Biochemist: The target is a YCII-related domain-containing protein from an unclassified Thermomonas, possibly a single domain of it: MRHLVLVLRRPGFDAGLLPAHAAFLDGLRERGVLETSGGFTDGSGGAYLLRSIAGVEEARRIAAADPLAVHGASDIVVHEWKTH

The starting antibody Fv, numbered sequentially along its heavy (H:) and light (L:) chains, is: VH: QVQLVQSGAEVKKPGASVKVSCKASGYTSDFFIAHWVRQAPGQGLEWMGTIHYFSGYTNYAQKFQGRVSMTRDTSTSTVYMELSSLRYEDTAVYYCARWEIKPASPNVIRVTPSKSYWGQGTLVTVSS VL: QSVLTQPASVSGSPGQSITISCTGTSSDVVYLNYVSWYQQHPGKAPKLMIYEASKRPSGVSSRFSGSKSGNTASLTISGLQAEDEADYYCFSYLRGNTYVFGGGTKLTVL

In silico complex, binder last:
């Protein structure tokens, strides 16, 4: 079971949040709960894949700590995802 | 009920440094943003910076760049603010504050203070 | 100098309504939708009264309301009471992942 987090930029996106977001992902990686991450090539946003998370509500709580959640800078959507 | 408890008042000489602590108790999480705010006697509130407790990432007001350092201790739910090269005008009450970080709804994830928690303040006096 | 401008003082009589303005003077203060208002009584830590420009936290009286228009946010206190005498600060996100308080407004209840 995995949790997919989509981070879709809203109008007026503040790129000044990106270094804080990178540090947040590094923290998840250090905790062993970040499987992969990446930006979309068209600049519209990105995604990260969480592992070893108890459920979708825990994944949403983690995503709320993402600096890109600040002041509606992005639309953040979390999916629980059964992977192969 | 989250409580933020700050370290006690300090008296410092010009040129010294001060390190103020802020410990969360009661109900804690790795996922919060702490703000440091100061208030000189008879003056308004002044934002100094933030620290993201989980990552350790910091942002500082330009006025304090080079003089302020914010850190955290992940084992004790404590954040720190250190201000160096103290001047008389750094005499102030220093507050820590944190925002509650929770989804507002399943479809909207936000980080704005629908609830904020403040420490009791720490008086730092800079005098000869 | 703050990029959020508030009047230094306002006053009103019990039962009246008063409004405190907070005006962004820089394009970096474009997130007025996320302005917060804090009340501070002497010797006390600030208390959150309004968030997201117009929303009230649980436990805050409905006499307090917030709004925005253009680059100005407003805090309105209706049915003014003696305990409303305090300092009031607007607080906003700045582009570049920083924040700022307005200069503060002293409300006197006469």
């Amino acid at each position: 079971m995995r949790h997919l987090v989509l981070v879709l930029r809203r109008p007026g996106f503040d790129a000044g949040l990106l270094p804080a977001h990178a540090a947040f992902l590094d923290g998840l990686r250090e905790r062993g709960v970040l499987e992969t991450s990446g930006g979309f090539t068209d600049g519209s946003g990105g995604a990260y894949l969480l592992r070893s998370i108890a459920g979708v509500e825990e994944a949403r709580r983690i995503a709320a700590a993402d600096p890109l959640a600040v002041h509606g800078a992005s639309d953040i959507v979390v999916h629980e995802w059964k992977t192969h | 009920q989250v409580q933020l408890v700050q370290s006690g008042a300090e008296v410092k000489k010009p040129g010294a440094s001060v390190k103020v602590s802020c410990k969360a108790s009661g109900y804690t999480s790795d996922f919060f943003i702490a703000h440091w705010v100061r208030q000189a006697p008879g003056q308004g509130l002044e934002w100094m910076g933030t620290i993201h407790y989980f990552s350790g990432y910091t942002n500082y007001a330009q006025k304090f760049q080079g003089r302020v350092s914010m850190t955290r201790d992940t084992s004790t739910s404590t954040v720190y603010m250190e201000l160096s090269s103290l001047r008389y005008e750094d005499t102030a009450v220093y507050y820590c504050a944190r925002w509650e970080i929770k989804p507002a709804s399943p479809n909207v994830i936000r980080v704005t203070p629908s609830k904020s928690y403040w420490g009791q303040g720490t008086l730092v006096t800079v005098s000869s | 100098q703050s990029v959020l401008t508030q009047p230094a003082s306002v006053s009103g009589s019990p039962g009246q309504s008063i409004t405190i303005s907070c005006t962004g003077t820089s394009s970096d203060v474009v997130y007025l939708n996320y302005v917060s208002w804090y009340q501070q009584h002497p010797g006390k830590a600030p208390k959150l009264m309004i968030y997201e420009a117009s929303k009230r936290p649980s436990g805050v009286s409905s006499r307090f309301s917030g709004s925005k228009s253009g680059n100005t946010a407003s805090l309105t206190i209706s049915g003014l009471q003696a305990e409303d005498e305090a300092d009031y600060y607007c607080f906003s996100y700045l582009r570049g992942n920083t924040y700022v308080f307005g200069g503060g407004t002293k409300l006197t209840v006469l």

Structural biologist: Every structure and binding outcome here comes from computation, not experiment.

Biochemist: True or false: H:H52F with L:G96I strengthens predicted binding.

Structural biologist: False; it gets far weaker. In the parent, H:H52 rests against the target's P67, and the L:G96 backbone hydrogen-bonds to the target's D14. The mutant has no reliable pose, so neither mutation can be singled out.

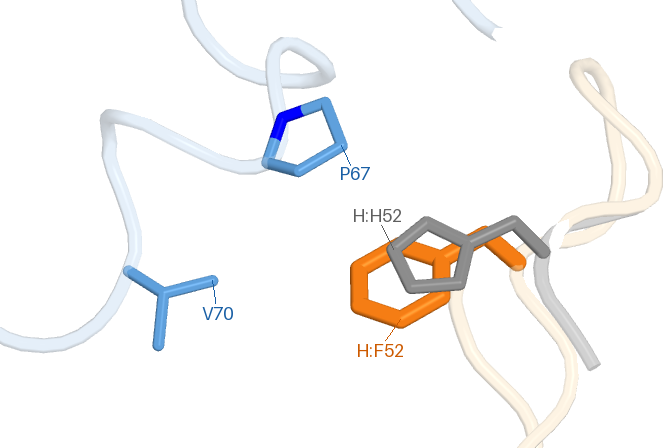
H:H52F near P67 and V70, overlaid on the parent's pose, with the old side chain gray, the new one orange and target residues blue. In every panel, a dashed line is a polar contact in that particular model; the text follows the consensus of the predictions, so the two can differ.

Biochemist: Is H:Y57L with H:P106E a downgrade from the parent?

Structural biologist: Yes, a large predicted downgrade. H:Y57 covers the target's helical P19, A20 and A23, while H:P106 only grazes its R60. No dependable complex emerges. Leucine may cover that patch poorly, or losing proline may loosen CDR-H3.

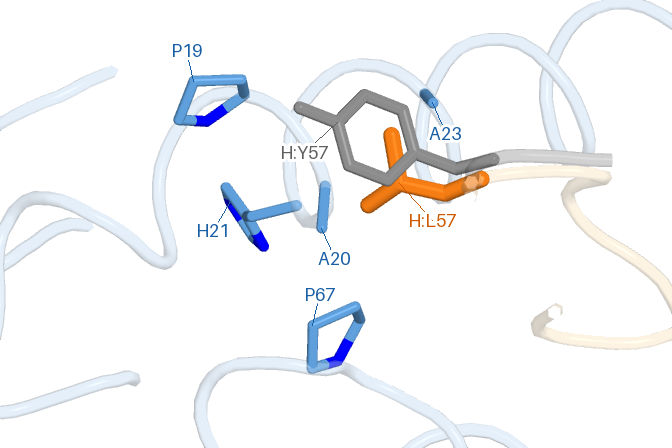
H:Y57L overlaid on the parent's pose, near P19, A20 and A23.

Biochemist: Is binding lost with H:P103I?

Structural biologist: Yes, predicted binding declines sharply, leaving no trustworthy pose. This proline merely brushes the target's R60, so contacts don't explain it. Its ring may hold CDR-H3 in shape.

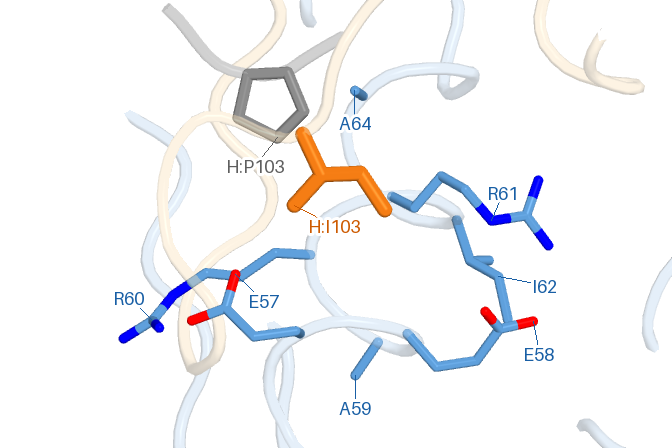
H:P103I overlaid on the parent's pose, near R60, R61 and A64.

Biochemist: True or false: H:F31Y with L:N97D improves the predicted binding.

Structural biologist: False; it is much weaker, and the placement becomes uncertain. H:F31 sits against the target's F24, I62 and A65, and L:N97 against its L17. Adding a hydroxyl or a charge beside such nonpolar surfaces could be costly.

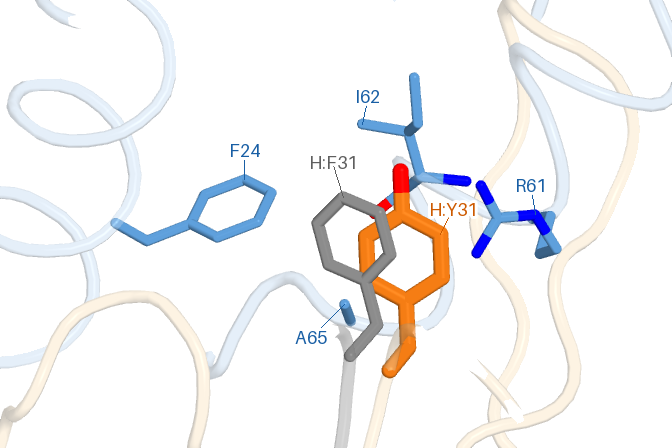
H:F31Y overlaid on the parent's pose, near F24, I62 and A65.

Biochemist: Should H:F54Y with H:V111A count as a downgrade?

Structural biologist: Yes, the mutant is predicted to bind worse. H:Y54 keeps the contacts with the target's F24, G27, L28 and R31, and its backbone adds a hydrogen bond to R31. H:A111 retains A69 and V70 and gains a backbone bond with the target's H71, but loses A64. Perhaps that lost packing outweighs the new bonds, though the hydroxyl could also be responsible.

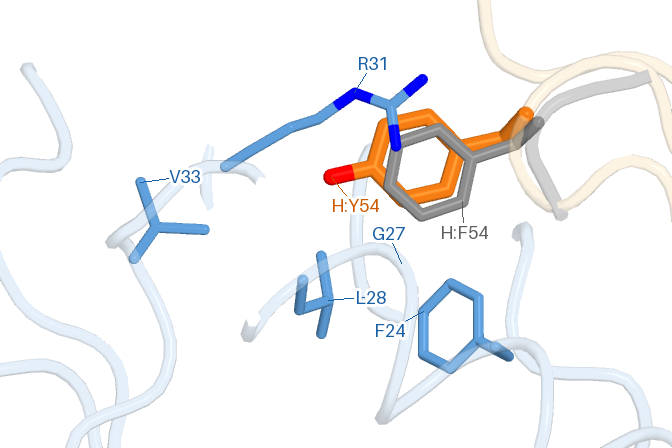
H:F54Y near F24, G27, L28 and R31.

Biochemist: Do we lose binding with H:Y57F and L:Y93F?

Structural biologist: Yes, it falls steeply in the prediction, with no convincing pose. Each mutation removes just a hydroxyl. That of L:Y93 hydrogen-bonds to the target's D14, making it the likelier suspect, but H:Y57 on the helix isn't cleared.

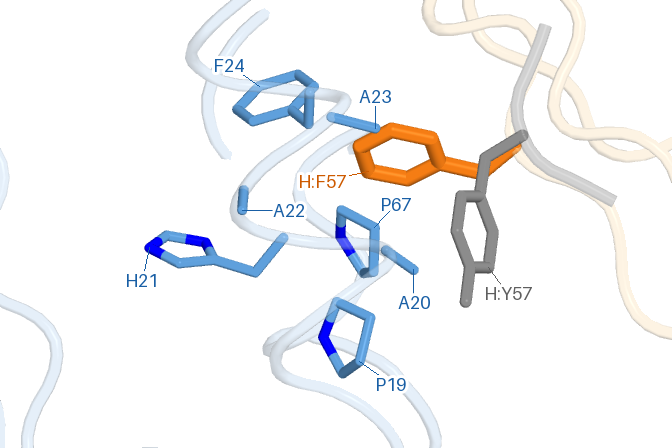
H:Y57F overlaid on the parent's pose, near P19, A20 and A23.

Biochemist: True or false: H:T58A with H:P113F strengthens predicted binding.

Structural biologist: True, it improves, and this mutant becomes the parent. Neither original residue steadily touches the target, nor does H:A58, but H:F113 reaches the target's V70. That nonpolar contact plausibly helps, although the mutations aren't separated. Meanwhile, H:F31 lets go of F24, and H:W99 of the target's H71.

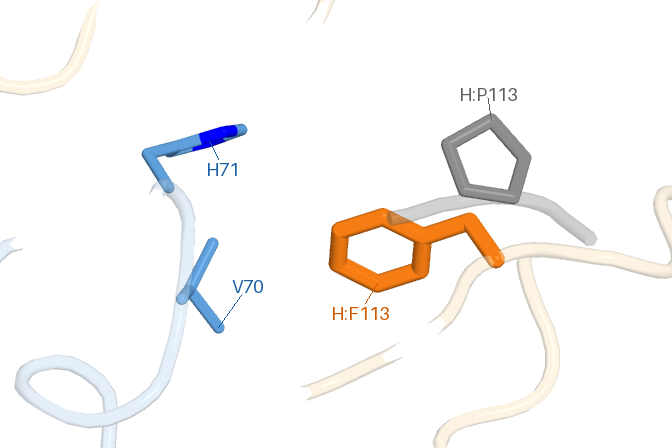
H:P113F near V70 and H71.

Biochemist: Is H:N107E with L:G96N a step down from this parent?

Structural biologist: No, essentially a lateral move in predicted binding, so the parent stays. H:N107 skims the target's R60, I76 and V77, and glutamate skims only the latter two. L:N96 keeps the backbone bond to D14 and adds contact with G16, to no evident benefit.

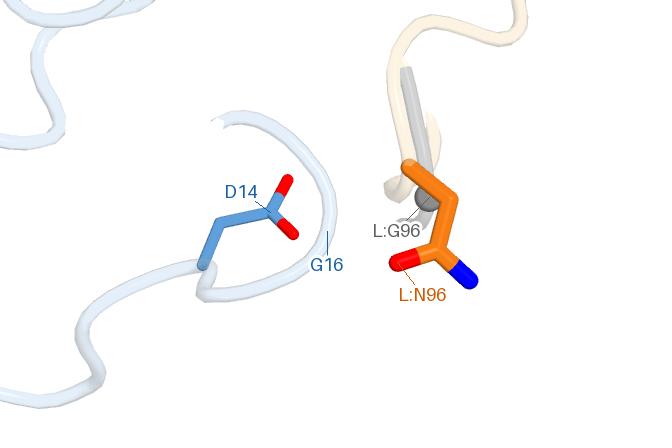
L:G96N near D14 and G16.

Biochemist: Is binding lost with H:S55M and H:I109Y?

Structural biologist: Yes, predicted binding drops heavily, and no pose is credible. H:S55 lies against the target's A23. H:I109 nestles among R60, A64 and I76, pairing backbones with I76 on a target strand. Either larger side chain might crowd its site.

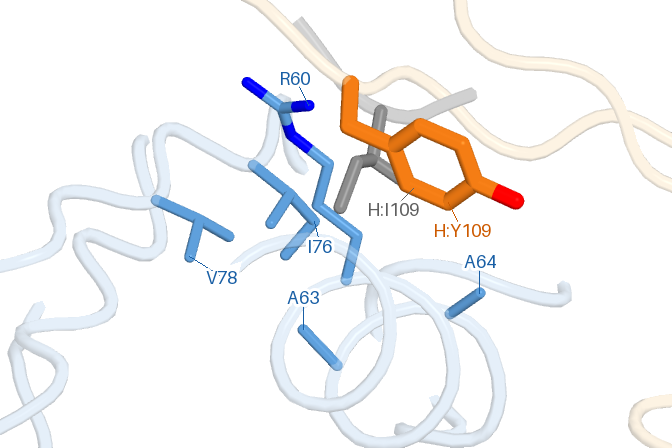
H:I109Y near R60, A64 and I76.

Biochemist: True or false: H:H52F with L:V30R tightens predicted binding.

Structural biologist: True, it improves, and both mutations carry forward. H:F52 keeps the target's P67 and adds V70, nonpolar partners that suit phenylalanine. L:R30 just reaches G12, where valine had no stable contact, and the H:S105 backbone gains a bond to R60. The earlier collapse with H:H52F may therefore reflect L:G96I, although the parent also differs.

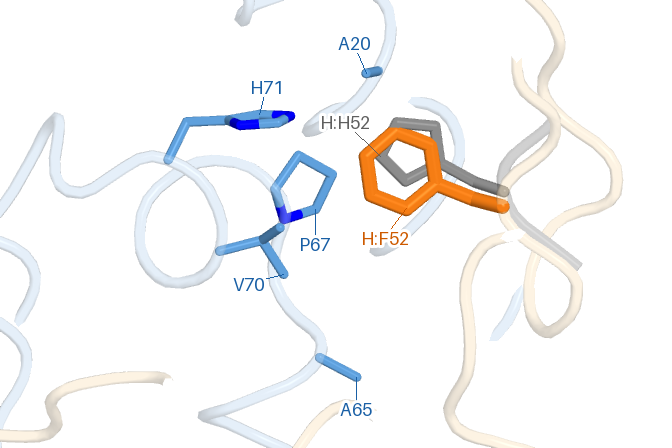
H:H52F near P67, V70 and H71.

Biochemist: Would H:F52V with L:Y93N be a downgrade?

Structural biologist: Yes, a severe predicted one. H:V52 loses the target's P67 and hardly reaches V70. L:N93 loses the D14 bond and most contact with the target's H71, which L:N97 now touches. H:F54 also slips off G27, and H:S55 and H:Y57 off A23. Shrinking both rings seems to unsettle the wider interface.

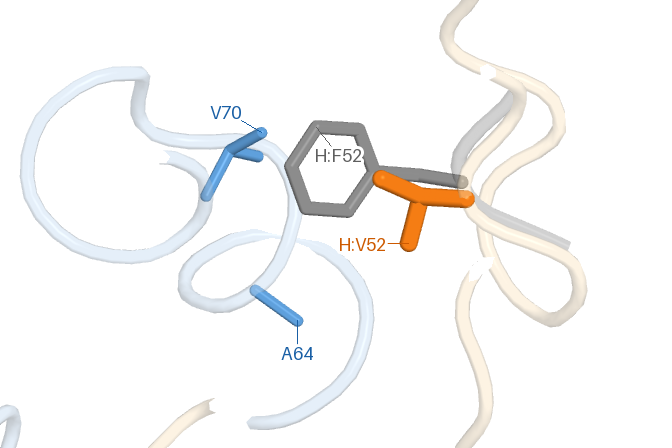
H:F52V near A64 and V70, with the parent overlaid on the mutant's pose.

Biochemist: Does binding suffer with H:P103A and L:Y93W?

Structural biologist: Yes, it is predicted to decline greatly. H:P103 now presses against the target's R61 and A64, whereas alanine only grazes A64. L:W93 still meets the target's H71 but loses the D14 bond. Either loss could matter.

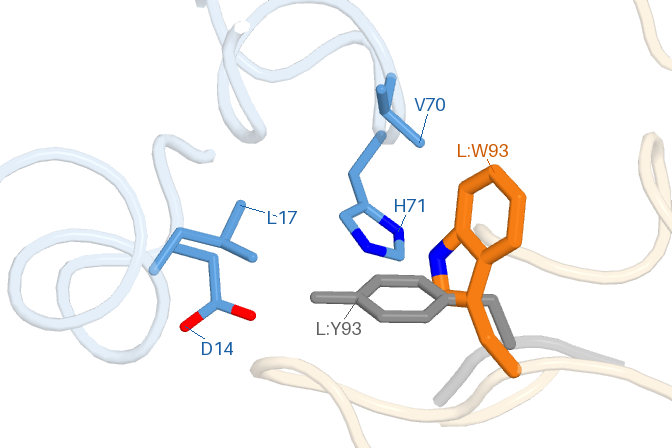
L:Y93W near D14, L17 and H71.

Biochemist: True or false: L:Y34R strengthens predicted binding.

Structural biologist: False; it is essentially unchanged, and we keep the parent. The tyrosine leans on the target's H71, while arginine only brushes V70. That ring contact appears dispensable.

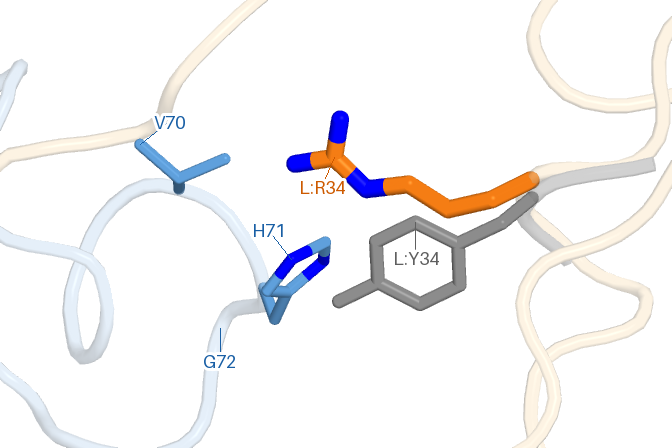
L:Y34R near V70, H71 and G72.

Biochemist: Should H:F52Y be considered a downgrade?

Structural biologist: No, a predicted upgrade, and the new parent. The ring keeps the target's P67, trades V70 for A20, and hydrogen-bonds to the target's H71. This mutation stands alone, so the gain probably comes from giving the ring a hydroxyl with a partner in reach.

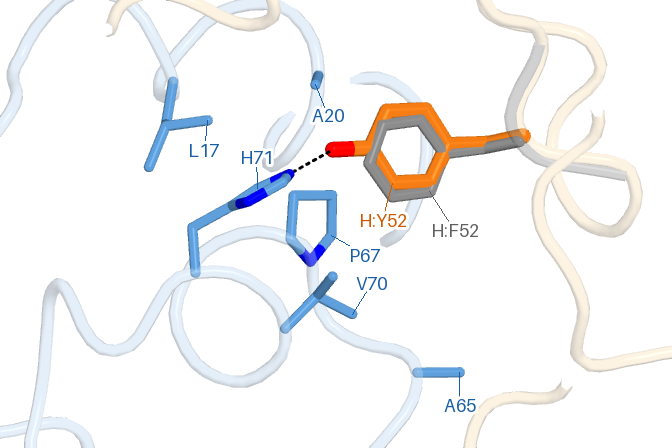
H:F52Y near A20, P67 and H71.

Biochemist: Is binding lost with L:Y34R on this parent?

Structural biologist: No, it's preserved in the prediction, and the parent stands. L:Y34 no longer has a steady target contact. Arginine hydrogen-bonds to the backbone of the target's V70, but immobilizing a long, charged side chain may cancel the benefit.

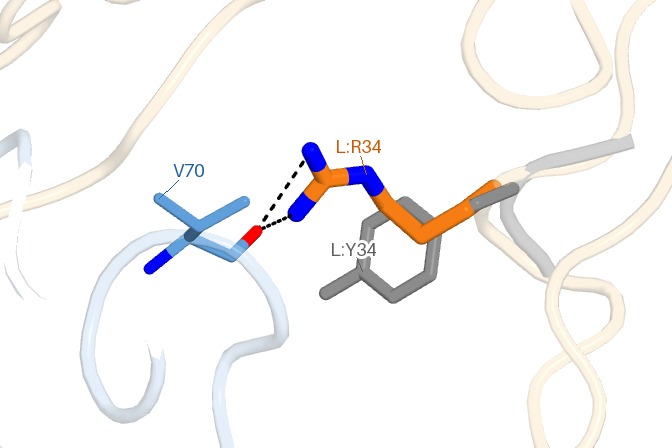
L:Y34R near V70.

Biochemist: Which design is best overall?

Structural biologist: The one carrying H:H52Y, H:T58A, H:P113F and L:V30R. It has a confidently modelled interface and is predicted to bind far better than the start: VH: QVQLVQSGAEVKKPGASVKVSCKASGYTSDFFIAHWVRQAPGQGLEWMGTIYYFSGYANYAQKFQGRVSMTRDTSTSTVYMELSSLRYEDTAVYYCARWEIKPASPNVIRVTFSKSYWGQGTLVTVSS VL: QSVLTQPASVSGSPGQSITISCTGTSSDVRYLNYVSWYQQHPGKAPKLMIYEASKRPSGVSSRFSGSKSGNTASLTISGLQAEDEADYYCFSYLRGNTYVFGGGTKLTVL

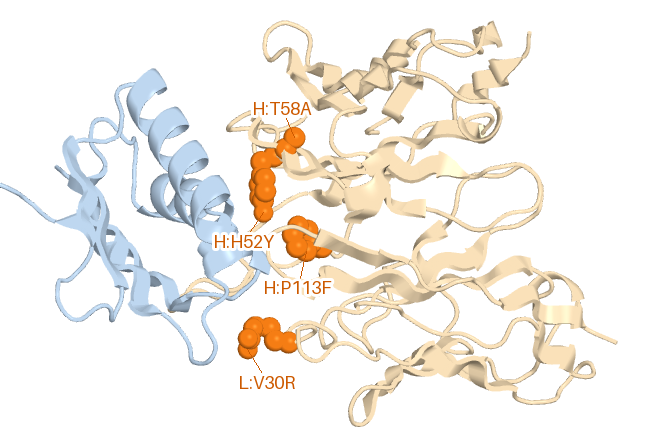
The final complex, with the target pale blue, the binder pale orange and side chains that differ from the start as orange spheres.

Biochemist: What does this target want from a binder?

Structural biologist: The predictions favor aromatic rings over its nonpolar helical surfaces: H:F31 on I62 and A65, H:F54 on F24, G27, L28 and R31, and H:Y57 on P19, A20 and A23, beside a small H:S55. The clearest preference is tyrosine at H:52, which covers P67 while bonding to the target's H71.

In CDR-H3, they favor keeping proline at H:103, branched nonpolar H:I101, H:I109 and H:V111 around the target's A64, and H:F113 on V70. Polar anchors include H:R110 with the target's D75, L:Y93 and the L:G96 backbone with D14, and L:Y99 with H71.

They argue against replacing H:P103, shrinking the ring at H:52, enlarging H:S55 or H:I109, and breaking the bond from L:Y93 to D14, though all but the first rest on paired mutations. Extra contacts from L:34 or L:96 bring no clear predicted gain.